User: The target is NAD(P)H-quinone oxidoreductase subunit J, chloroplastic, from Synergistales.

Target sequence: MSFPMNSVDNVTVAKSPAEVTDRIRSVFGDEVVLEVRERKAGKDDAVGHHDVWAKIEKARFLDLVDTLAEFDFPQFHVISGNDDGDVVTLYYHFSLFQVAGRGKRLGVTVSVAVDKNDLVMPSIFSRIPGVEYSERETREMFGVDFDGLPNKALVFLPEEWDESIKPWRRDETGPSAKDVRELS

Starting minibinder: GKPDFYYSKEDKYFFNIIIYEDDDADDDEKYEALLFNKHGIFLSRQYAKSLEEAKEKAKEAIEERIQ

This is the structural model for those sequences.
């Protein structure tokens, strides 16, 4: 493996959203579900920004991260998530081409459904060290462990926290419904 | 102390709030209020001397994000 890419220079010439999605489709075929979304936002311009949304199974997740690295060293922003019943769905938010010029940045969101019978993701810390806090936060709040994450200390909750309680879960491991109140 | 869990739903916005007491903190920072969006993304942390003040600071932080 030629990772880590934590010090790799970012590319200064972007690929189009189509170039990126075509390559991902060629590598993964039916194992990935791809959608390109356009956002007309930003402060000064009505310039469209594109976001690639890629749904992939856990077993192929690291391969997808490595495929993104073919284009540019991915800028990691955050992991978000949701308890979707039988799974905890995680969304890894990346950008490509962040130094390729104004309007060239491509958002890439990778989603993975993590089965509640096996709440473990492979860590991408060795690839992208900037993920550390998000992986720790996700482990702390959703109960998804990260295999290969060296520091698993709590980020938000106090040291005395009963770690069997996972605040963003909507099952028996989450807070009791009676203990969650409307802010008044 | 044991964290208290709150939510706030205003118009199209939803927030999760965690408030807990830090027994080891100074009197004017005994409470922490943590604000998260509906996707579990951390937005802000506020310090307060009481639960009621922590709730008020959470409401202020929410109002700033709705505007």

Model: The structures and binding effects here are model predictions, so experiments might show something different.

User: Explain briefly how the binder substitutions Ile18Phe and Phe36Leu change binding.

Model: They sharply erode predicted binding, and the mutant has no reliable pose. In the starting design, Ile18 on strand 2 touches the target's Leu157 and Trp168, while Phe36 on strand 3 meets its Met141, Phe156 and Trp168. Swapping the large and small side chains may spoil the fit to this hydrophobic patch. The starting design stays.

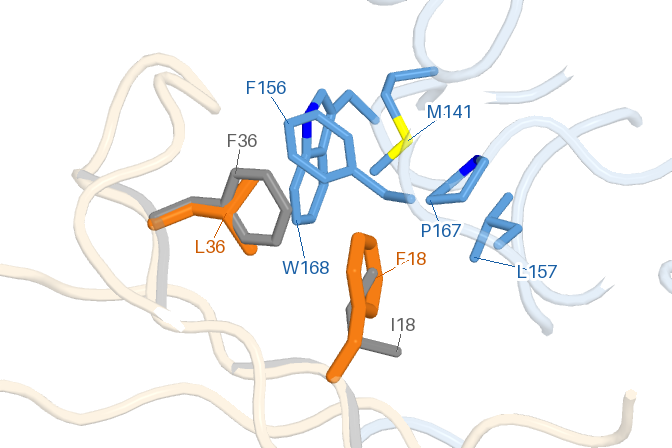
Ile18Phe and Phe36Leu laid onto the earlier pose near target Met141, Phe156, Leu157 and Trp168, with old side chains gray, new ones orange and target residues blue. Here and below, any dashes link polar atoms that lie close in one sampled model; the description keeps to bonds found in a majority of the models.

User: Does binding survive Pro3Thr and Phe5Ile intact?

Model: Yes, and it is predicted to improve. On strand 1, Thr3 keeps the contact with target Trp161 but gives up Pro158. Ile5 loses Trp161 while keeping the target's Pro167, Pro175 and Val180 and a backbone hydrogen bond with Arg181. Elsewhere, binder Gly1 gains a hydrogen bond to target Glu160, and binder Ile18 reaches Met141. Both new residues are beta-branched, which may suit the strand. This becomes the best design so far.

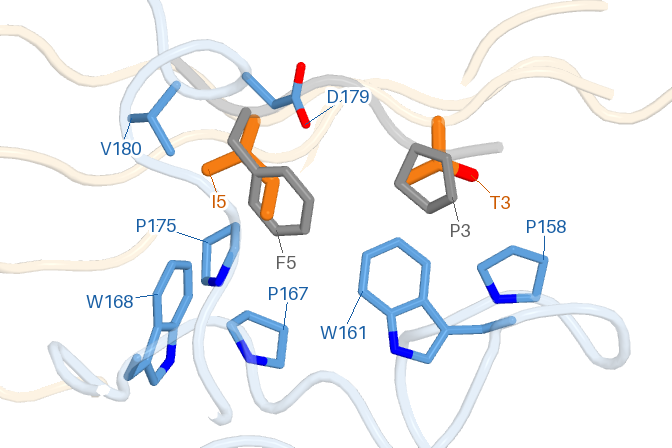
Pro3Thr and Phe5Ile with target Pro158, Trp161, Pro167, Pro175 and Val180.

User: Does the mutant with Asp26Pro and His39Asn retain, exceed or fall short of the binding of the best design so far?

Model: It roughly retains it, by prediction. Loop position 26 has no lasting target contact with either residue. In another loop, Asn39 keeps the backbone hydrogen bond that His39 makes with target Gly81 and adds a bond to that glycine's backbone. The pair brings no clear gain and is not kept.

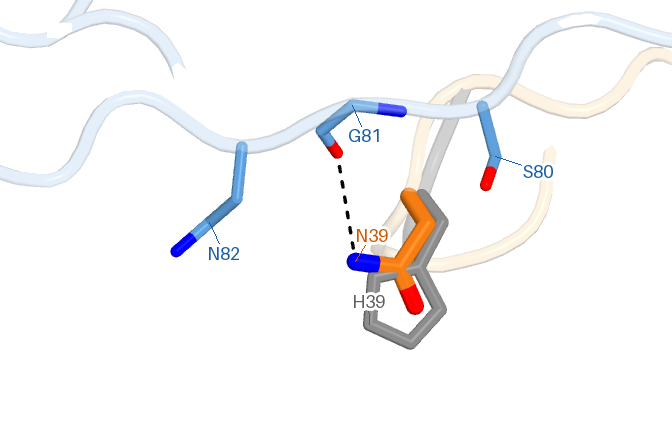
His39Asn with target Ser80, Gly81 and Asn82.

User: Tell me whether Ile41Thr and Phe42Leu affect binding.

Model: They seem to: predicted binding weakens greatly, with no dependable pose. These loop residues normally rest against the target, Ile41 on Val78 and Ser80, and Phe42 on Phe156. A polar threonine and the loss of an aromatic ring could each weaken that packing. Both are dropped.

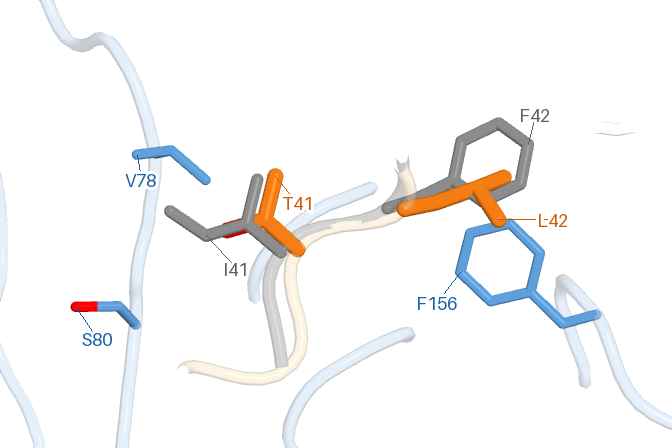
Ile41Thr and Phe42Leu laid onto the earlier pose near target Val78, Ser80 and Phe156.

User: Should Ile5Leu with Arg45Ala be avoided?

Model: Yes, modelled binding drops steeply and the pose becomes uncertain. Ile5 sits against target Pro167, Pro175 and Val180, whereas Arg45 on strand 4 only grazes target Phe156. Leucine's different branching may fit poorly, but removing the arginine could also be responsible.

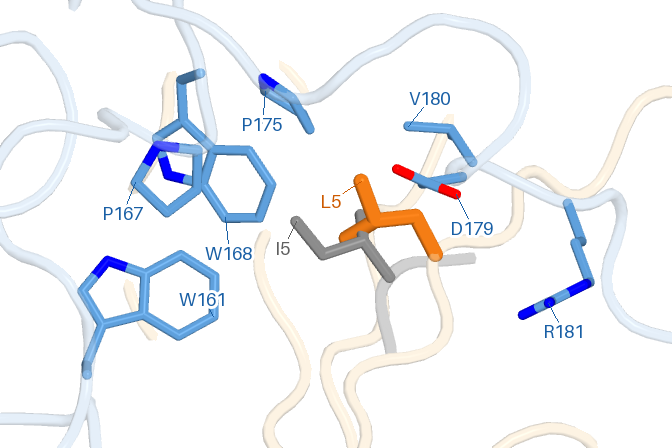
Ile5Leu laid onto the earlier pose near target Pro167, Pro175, Val180 and Arg181.

User: Classify the effect of Ser8Pro and Leu34Lys on affinity: enhancing, neutral or detrimental?

Model: Strongly detrimental, as predicted. Position 8 on strand 1 just brushes target Leu183 either way. On strand 3, Lys34 keeps leucine's contact with target Phe156 and adds a hydrogen bond to its backbone. Binder Lys9 gains Glu182, but Tyr7 stops packing against target Arg181 and Glu182, and Ile18 loses Leu157. Proline may distort the strand, and a charge may be costly beside the hydrophobic patch. Neither is kept.

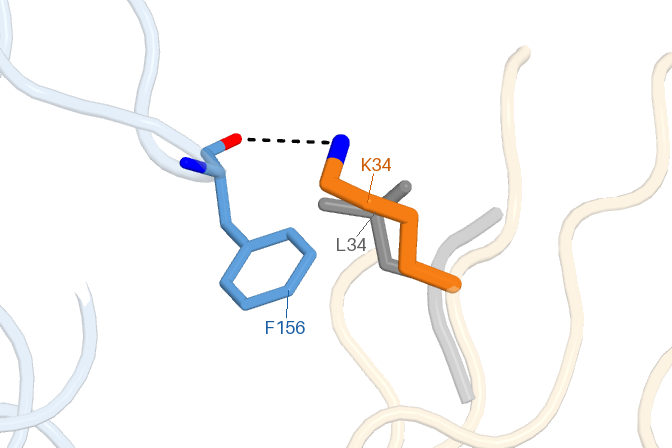
Leu34Lys with target Phe156.

User: How do Asp4Leu and Lys55Arg change binding?

Model: They severely erode it in the prediction, leaving no trustworthy pose. Asp4 on strand 1 forms a salt bridge with target Arg181, which leucine cannot make. Lys55 on the helix lies against target Leu183, and arginine preserves its charge. The salt bridge is the likelier loss, though that is an inference. Both are discarded.

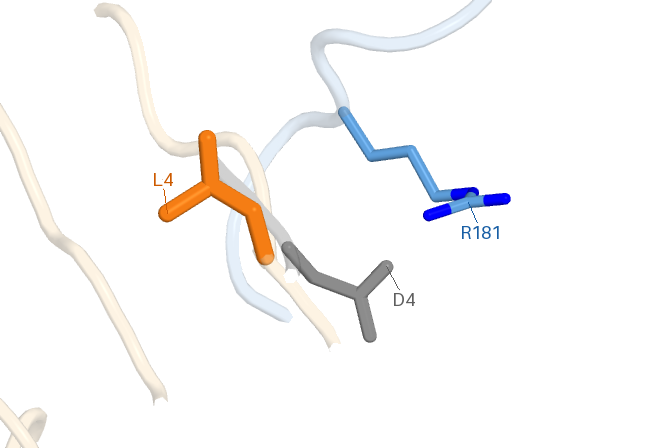
Asp4Leu laid onto the earlier pose near target Arg181.

User: Does binding survive Ile18Arg and Ala58Gly intact?

Model: No, it is predicted to weaken drastically, and the binder cannot be placed reliably. Ile18 nestles among target Met141, Leu157, Pro167 and Trp168, an unwelcoming site for a charge. Ala58 only skims target Leu183, but glycine there may loosen the helix. The best design so far stands.

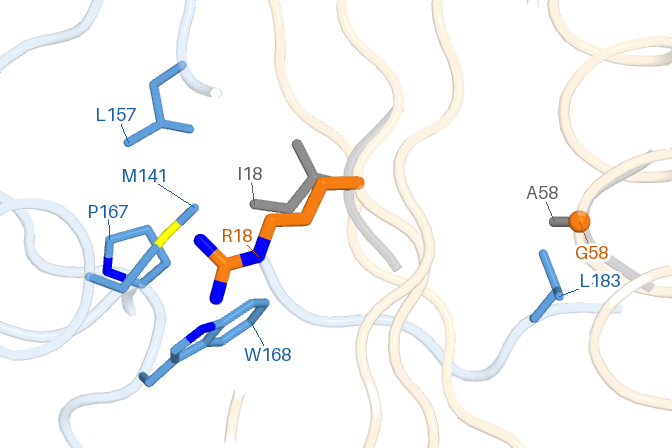
Ile18Arg and Ala58Gly laid onto the earlier pose near target Met141, Leu157, Pro167, Trp168 and Leu183.

User: How does the mutant with Leu34Phe and Phe42Ile compare with the best design so far?

Model: Its predicted binding falls far short, with no convincing pose. Leu34 and Phe42 both touch target Phe156. Moving the aromatic ring from one position to the other keeps the site hydrophobic, so shape probably matters here too. The mutant is set aside.

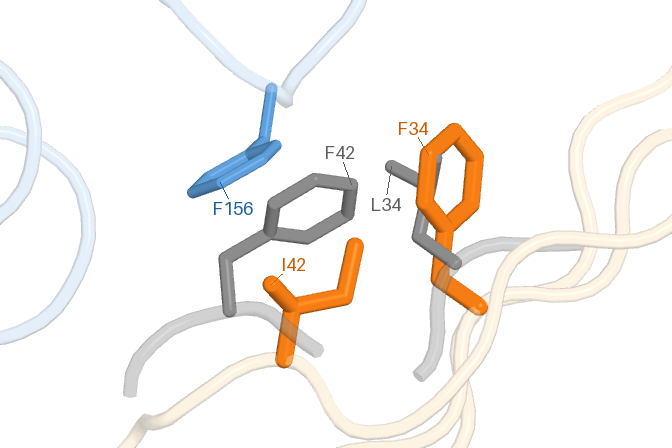
Leu34Phe and Phe42Ile with target Phe156.

User: Do His39Asn and Ala58Val affect binding?

Model: They seem to: computed binding improves. Asn39 again adds a hydrogen bond to the backbone of target Gly81. On the helix, Val58 makes firm hydrophobic contact with target Leu183, which alanine hardly reaches. Since His39Asn was about neutral alongside Asp26Pro, valine may contribute more, but neither is tested alone. This is now the best design so far.

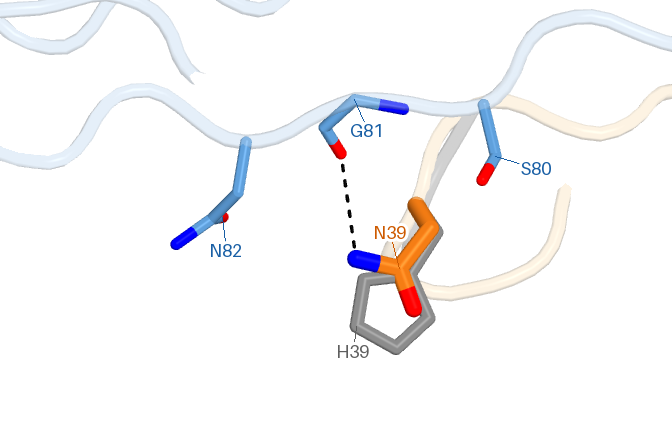
His39Asn with target Ser80, Gly81 and Asn82.

User: Should Thr3Val with Tyr6Arg be avoided?

Model: Yes, predicted binding drops heavily and no pose is dependable. Thr3 touches target Trp161, and Tyr6 on strand 1 lies against target Arg181 and Leu183. Valine resembles threonine in shape, while Arg6 would remove a ring and bring positive charge near Arg181, making it the more plausible cause.

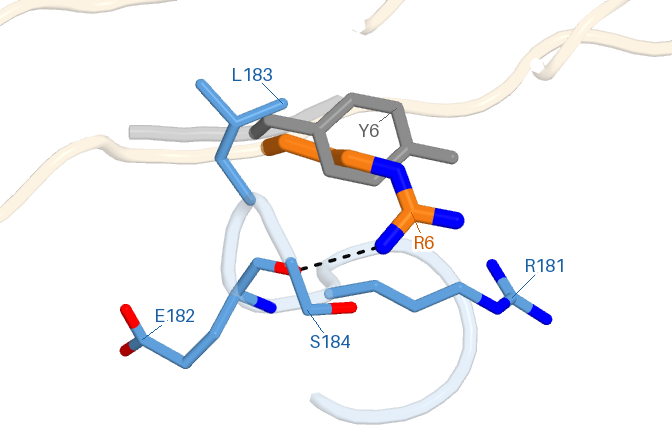
Tyr6Arg with target Arg181, Glu182, Leu183 and Ser184.

User: Are Tyr7Trp and Lys59Arg enhancing, neutral or detrimental together?

Model: Detrimental, according to the prediction. On strand 1, Trp7 preserves tyrosine's backbone hydrogen bonds with target Arg181 and Leu183 and its contacts with Arg181 and Glu182. On the helix, Arg59 still bonds to the backbone of target Ser184 but loses lysine's packing against Leu183 and Ser184, which may explain the decline. Neither is carried forward.

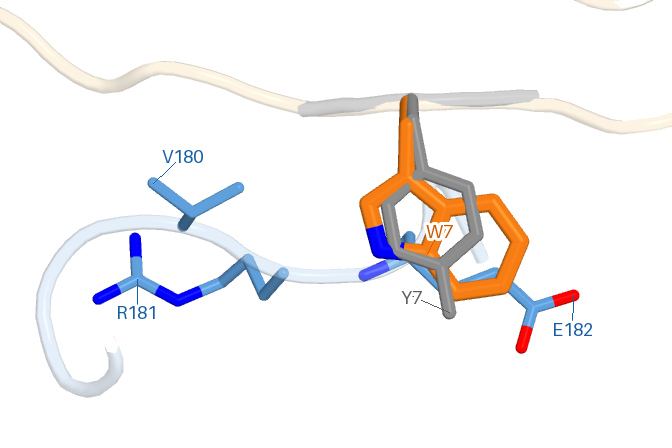
Tyr7Trp with target Val180, Arg181 and Glu182.

User: Explain how Gly1Asn and Ile5Phe change binding.

Model: They greatly erode modelled binding. At the binder's tip, Asn1 loses glycine's backbone hydrogen bond to target Glu160 and only brushes that residue. Phe5 keeps isoleucine's contacts and regains target Trp161, yet that is not enough. The result fits a preference for Ile5, though the lost bond could also account for it. Gly1 and Ile5 stay.

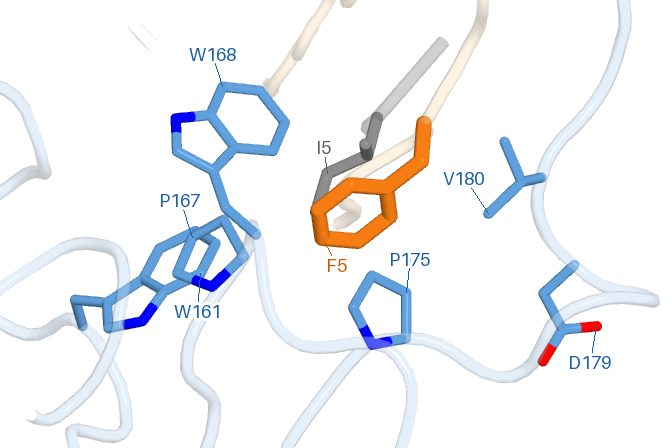
Ile5Phe with target Trp161, Pro167, Pro175 and Val180.

User: Does binding survive Tyr6Phe and Phe36His intact?

Model: No, a large weakening is predicted. Phe6 keeps tyrosine's contacts with target Arg181 and Leu183. His36 still meets target Phe156 and Trp168 but loses Met141. Binder Ile5 also loses Pro167, while Asp4 gains packing against Arg181. A smaller, more polar ring at 36 probably suits the hydrophobic patch less well. Both substitutions are dropped.

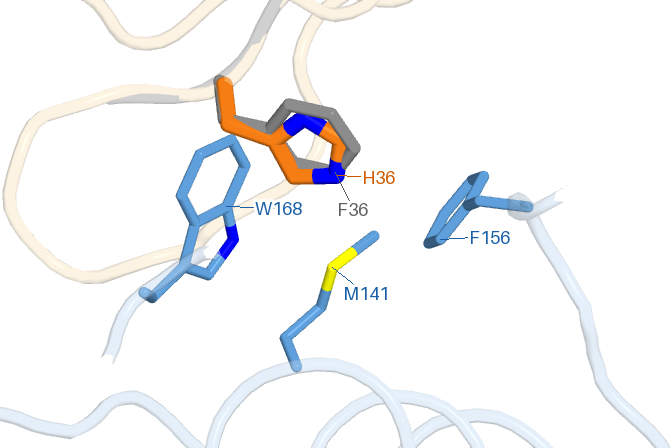
Phe36His with target Met141, Phe156 and Trp168.

User: Does the mutant with Ile18Trp and Lys55Trp retain, exceed or fall short of the best design so far?

Model: It falls far short in predicted binding, and its pose is unreliable. Tryptophan may be too bulky for Ile18's place among target Met141, Leu157, Pro167 and Trp168, or for Lys55's place beside Leu183. Phenylalanine and arginine at 18 also came with large losses, suggesting a tight fit. Neither tryptophan is kept.

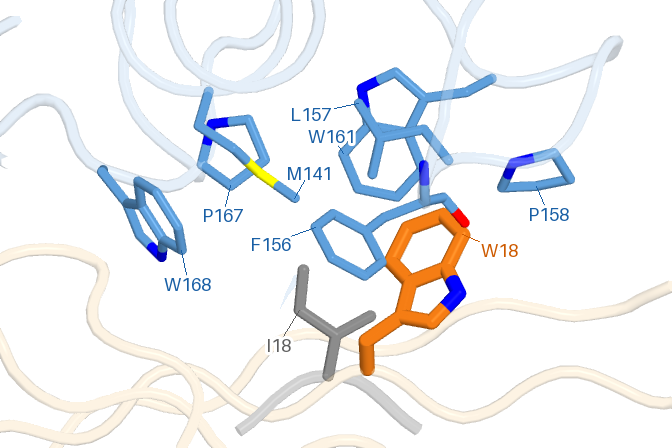
Ile18Trp with target Met141, Leu157, Pro167 and Trp168.

User: Tell me whether Tyr6Ile and Leu34Met affect binding.

Model: They appear to: predicted binding is much weaker. Ile6 keeps target Arg181 and Leu183 and adds Glu182, while Met34 still touches Phe156. Nearby, binder Tyr7 loses its backbone bond and packing with Arg181, and Ile5 loses Val180. New hydrogen bonds from Ile5 to target Asp179 and Lys55 to Glu182, plus Asp4 packing against Arg181, don't compensate. Strand 1 may have shifted against the target's tail. The mutant is discarded.

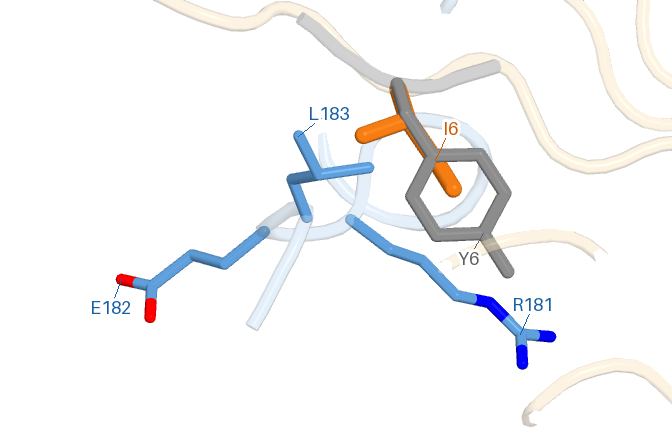
Tyr6Ile with target Arg181, Glu182 and Leu183.

User: Should Asp4Glu with Asn39Lys be avoided?

Model: Yes, computed binding drops. Glu4 maintains the salt bridge with target Arg181. Lys39 keeps the backbone-to-backbone bond with target Gly81 but loses asparagine's additional one, and binder Ile5 slips off Pro167. Either loss could contribute.

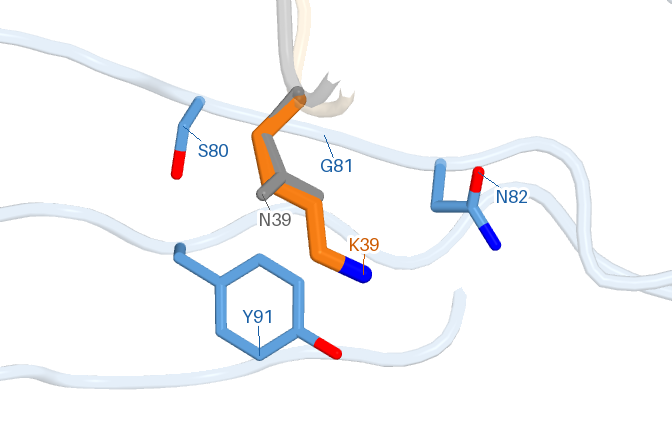
Asn39Lys with target Ser80, Gly81, Asn82 and Tyr91.

User: How would you classify Glu29Lys with Ile41Val?

Model: Enhancing, by prediction. Loop position 29 has no persistent target contact before or after, and Val41 touches target Val78 and Ser80 just as isoleucine does. The contacts therefore don't explain the gain. Both substitutions are carried forward.

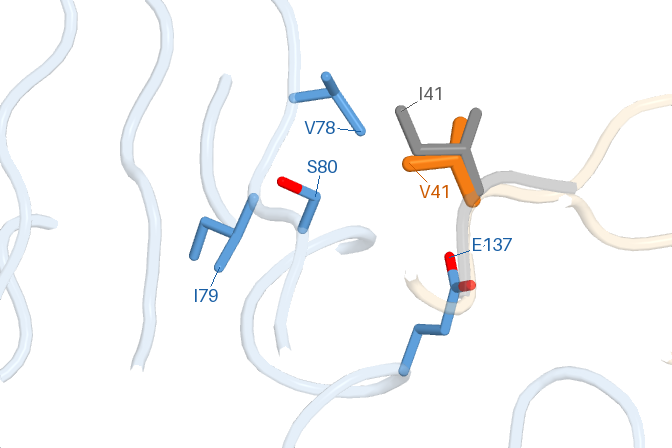
Ile41Val with target Val78, Ile79, Ser80 and Glu137.

User: Which design is best overall?

Model: That last mutant, which carries Pro3Thr, Phe5Ile, Glu29Lys, His39Asn, Ile41Val and Ala58Val. It is predicted to bind far better than the start, and its modelled interface is confident.

Final sequence: GKTDIYYSKEDKYFFNIIIYEDDDADDDKKYEALLFNKNGVFLSRQYAKSLEEAKEKVKEAIEERIQ

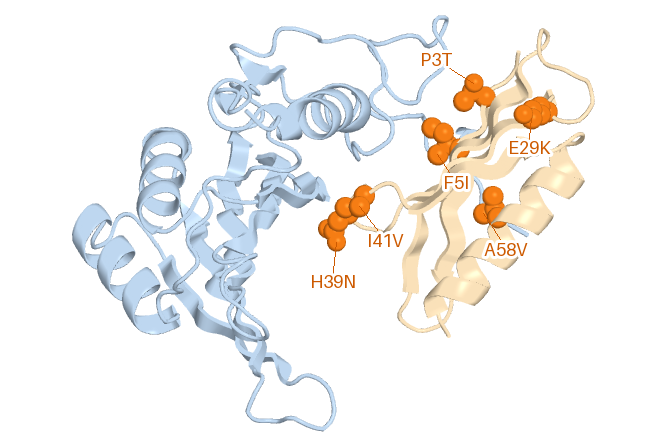
The final complex, with the target pale blue, the binder pale orange and side chains that differ from the start as orange spheres.

User: What does this target want from a binder?

Model: The predictions favor a strand paired with the target's tail, through backbone bonds from binder positions 5 and 7 to Arg181 and Leu183. Along it they favor an acidic residue at 4 for Arg181, isoleucine at 5 for Pro167, Pro175 and Val180, and tyrosines at 6 and 7. On the helix, Val58 and the lysines at 55 and 59 cover target Leu183.

They also favor closely fitted hydrophobic side chains over the target's Met141, Phe156, Leu157 and Trp168, supplied by binder Ile18, Leu34, Phe36 and Phe42. Alongside, binder Asn39 bonds to target Gly81, and a small nonpolar residue at 41 meets Val78 and Ser80.

They disfavor charge, polarity or reshuffled bulk in the hydrophobic patch, loss of the salt bridge, and anything that disturbs the strand pairing. Because every mutant carries two substitutions, the preference at any single position remains an inference.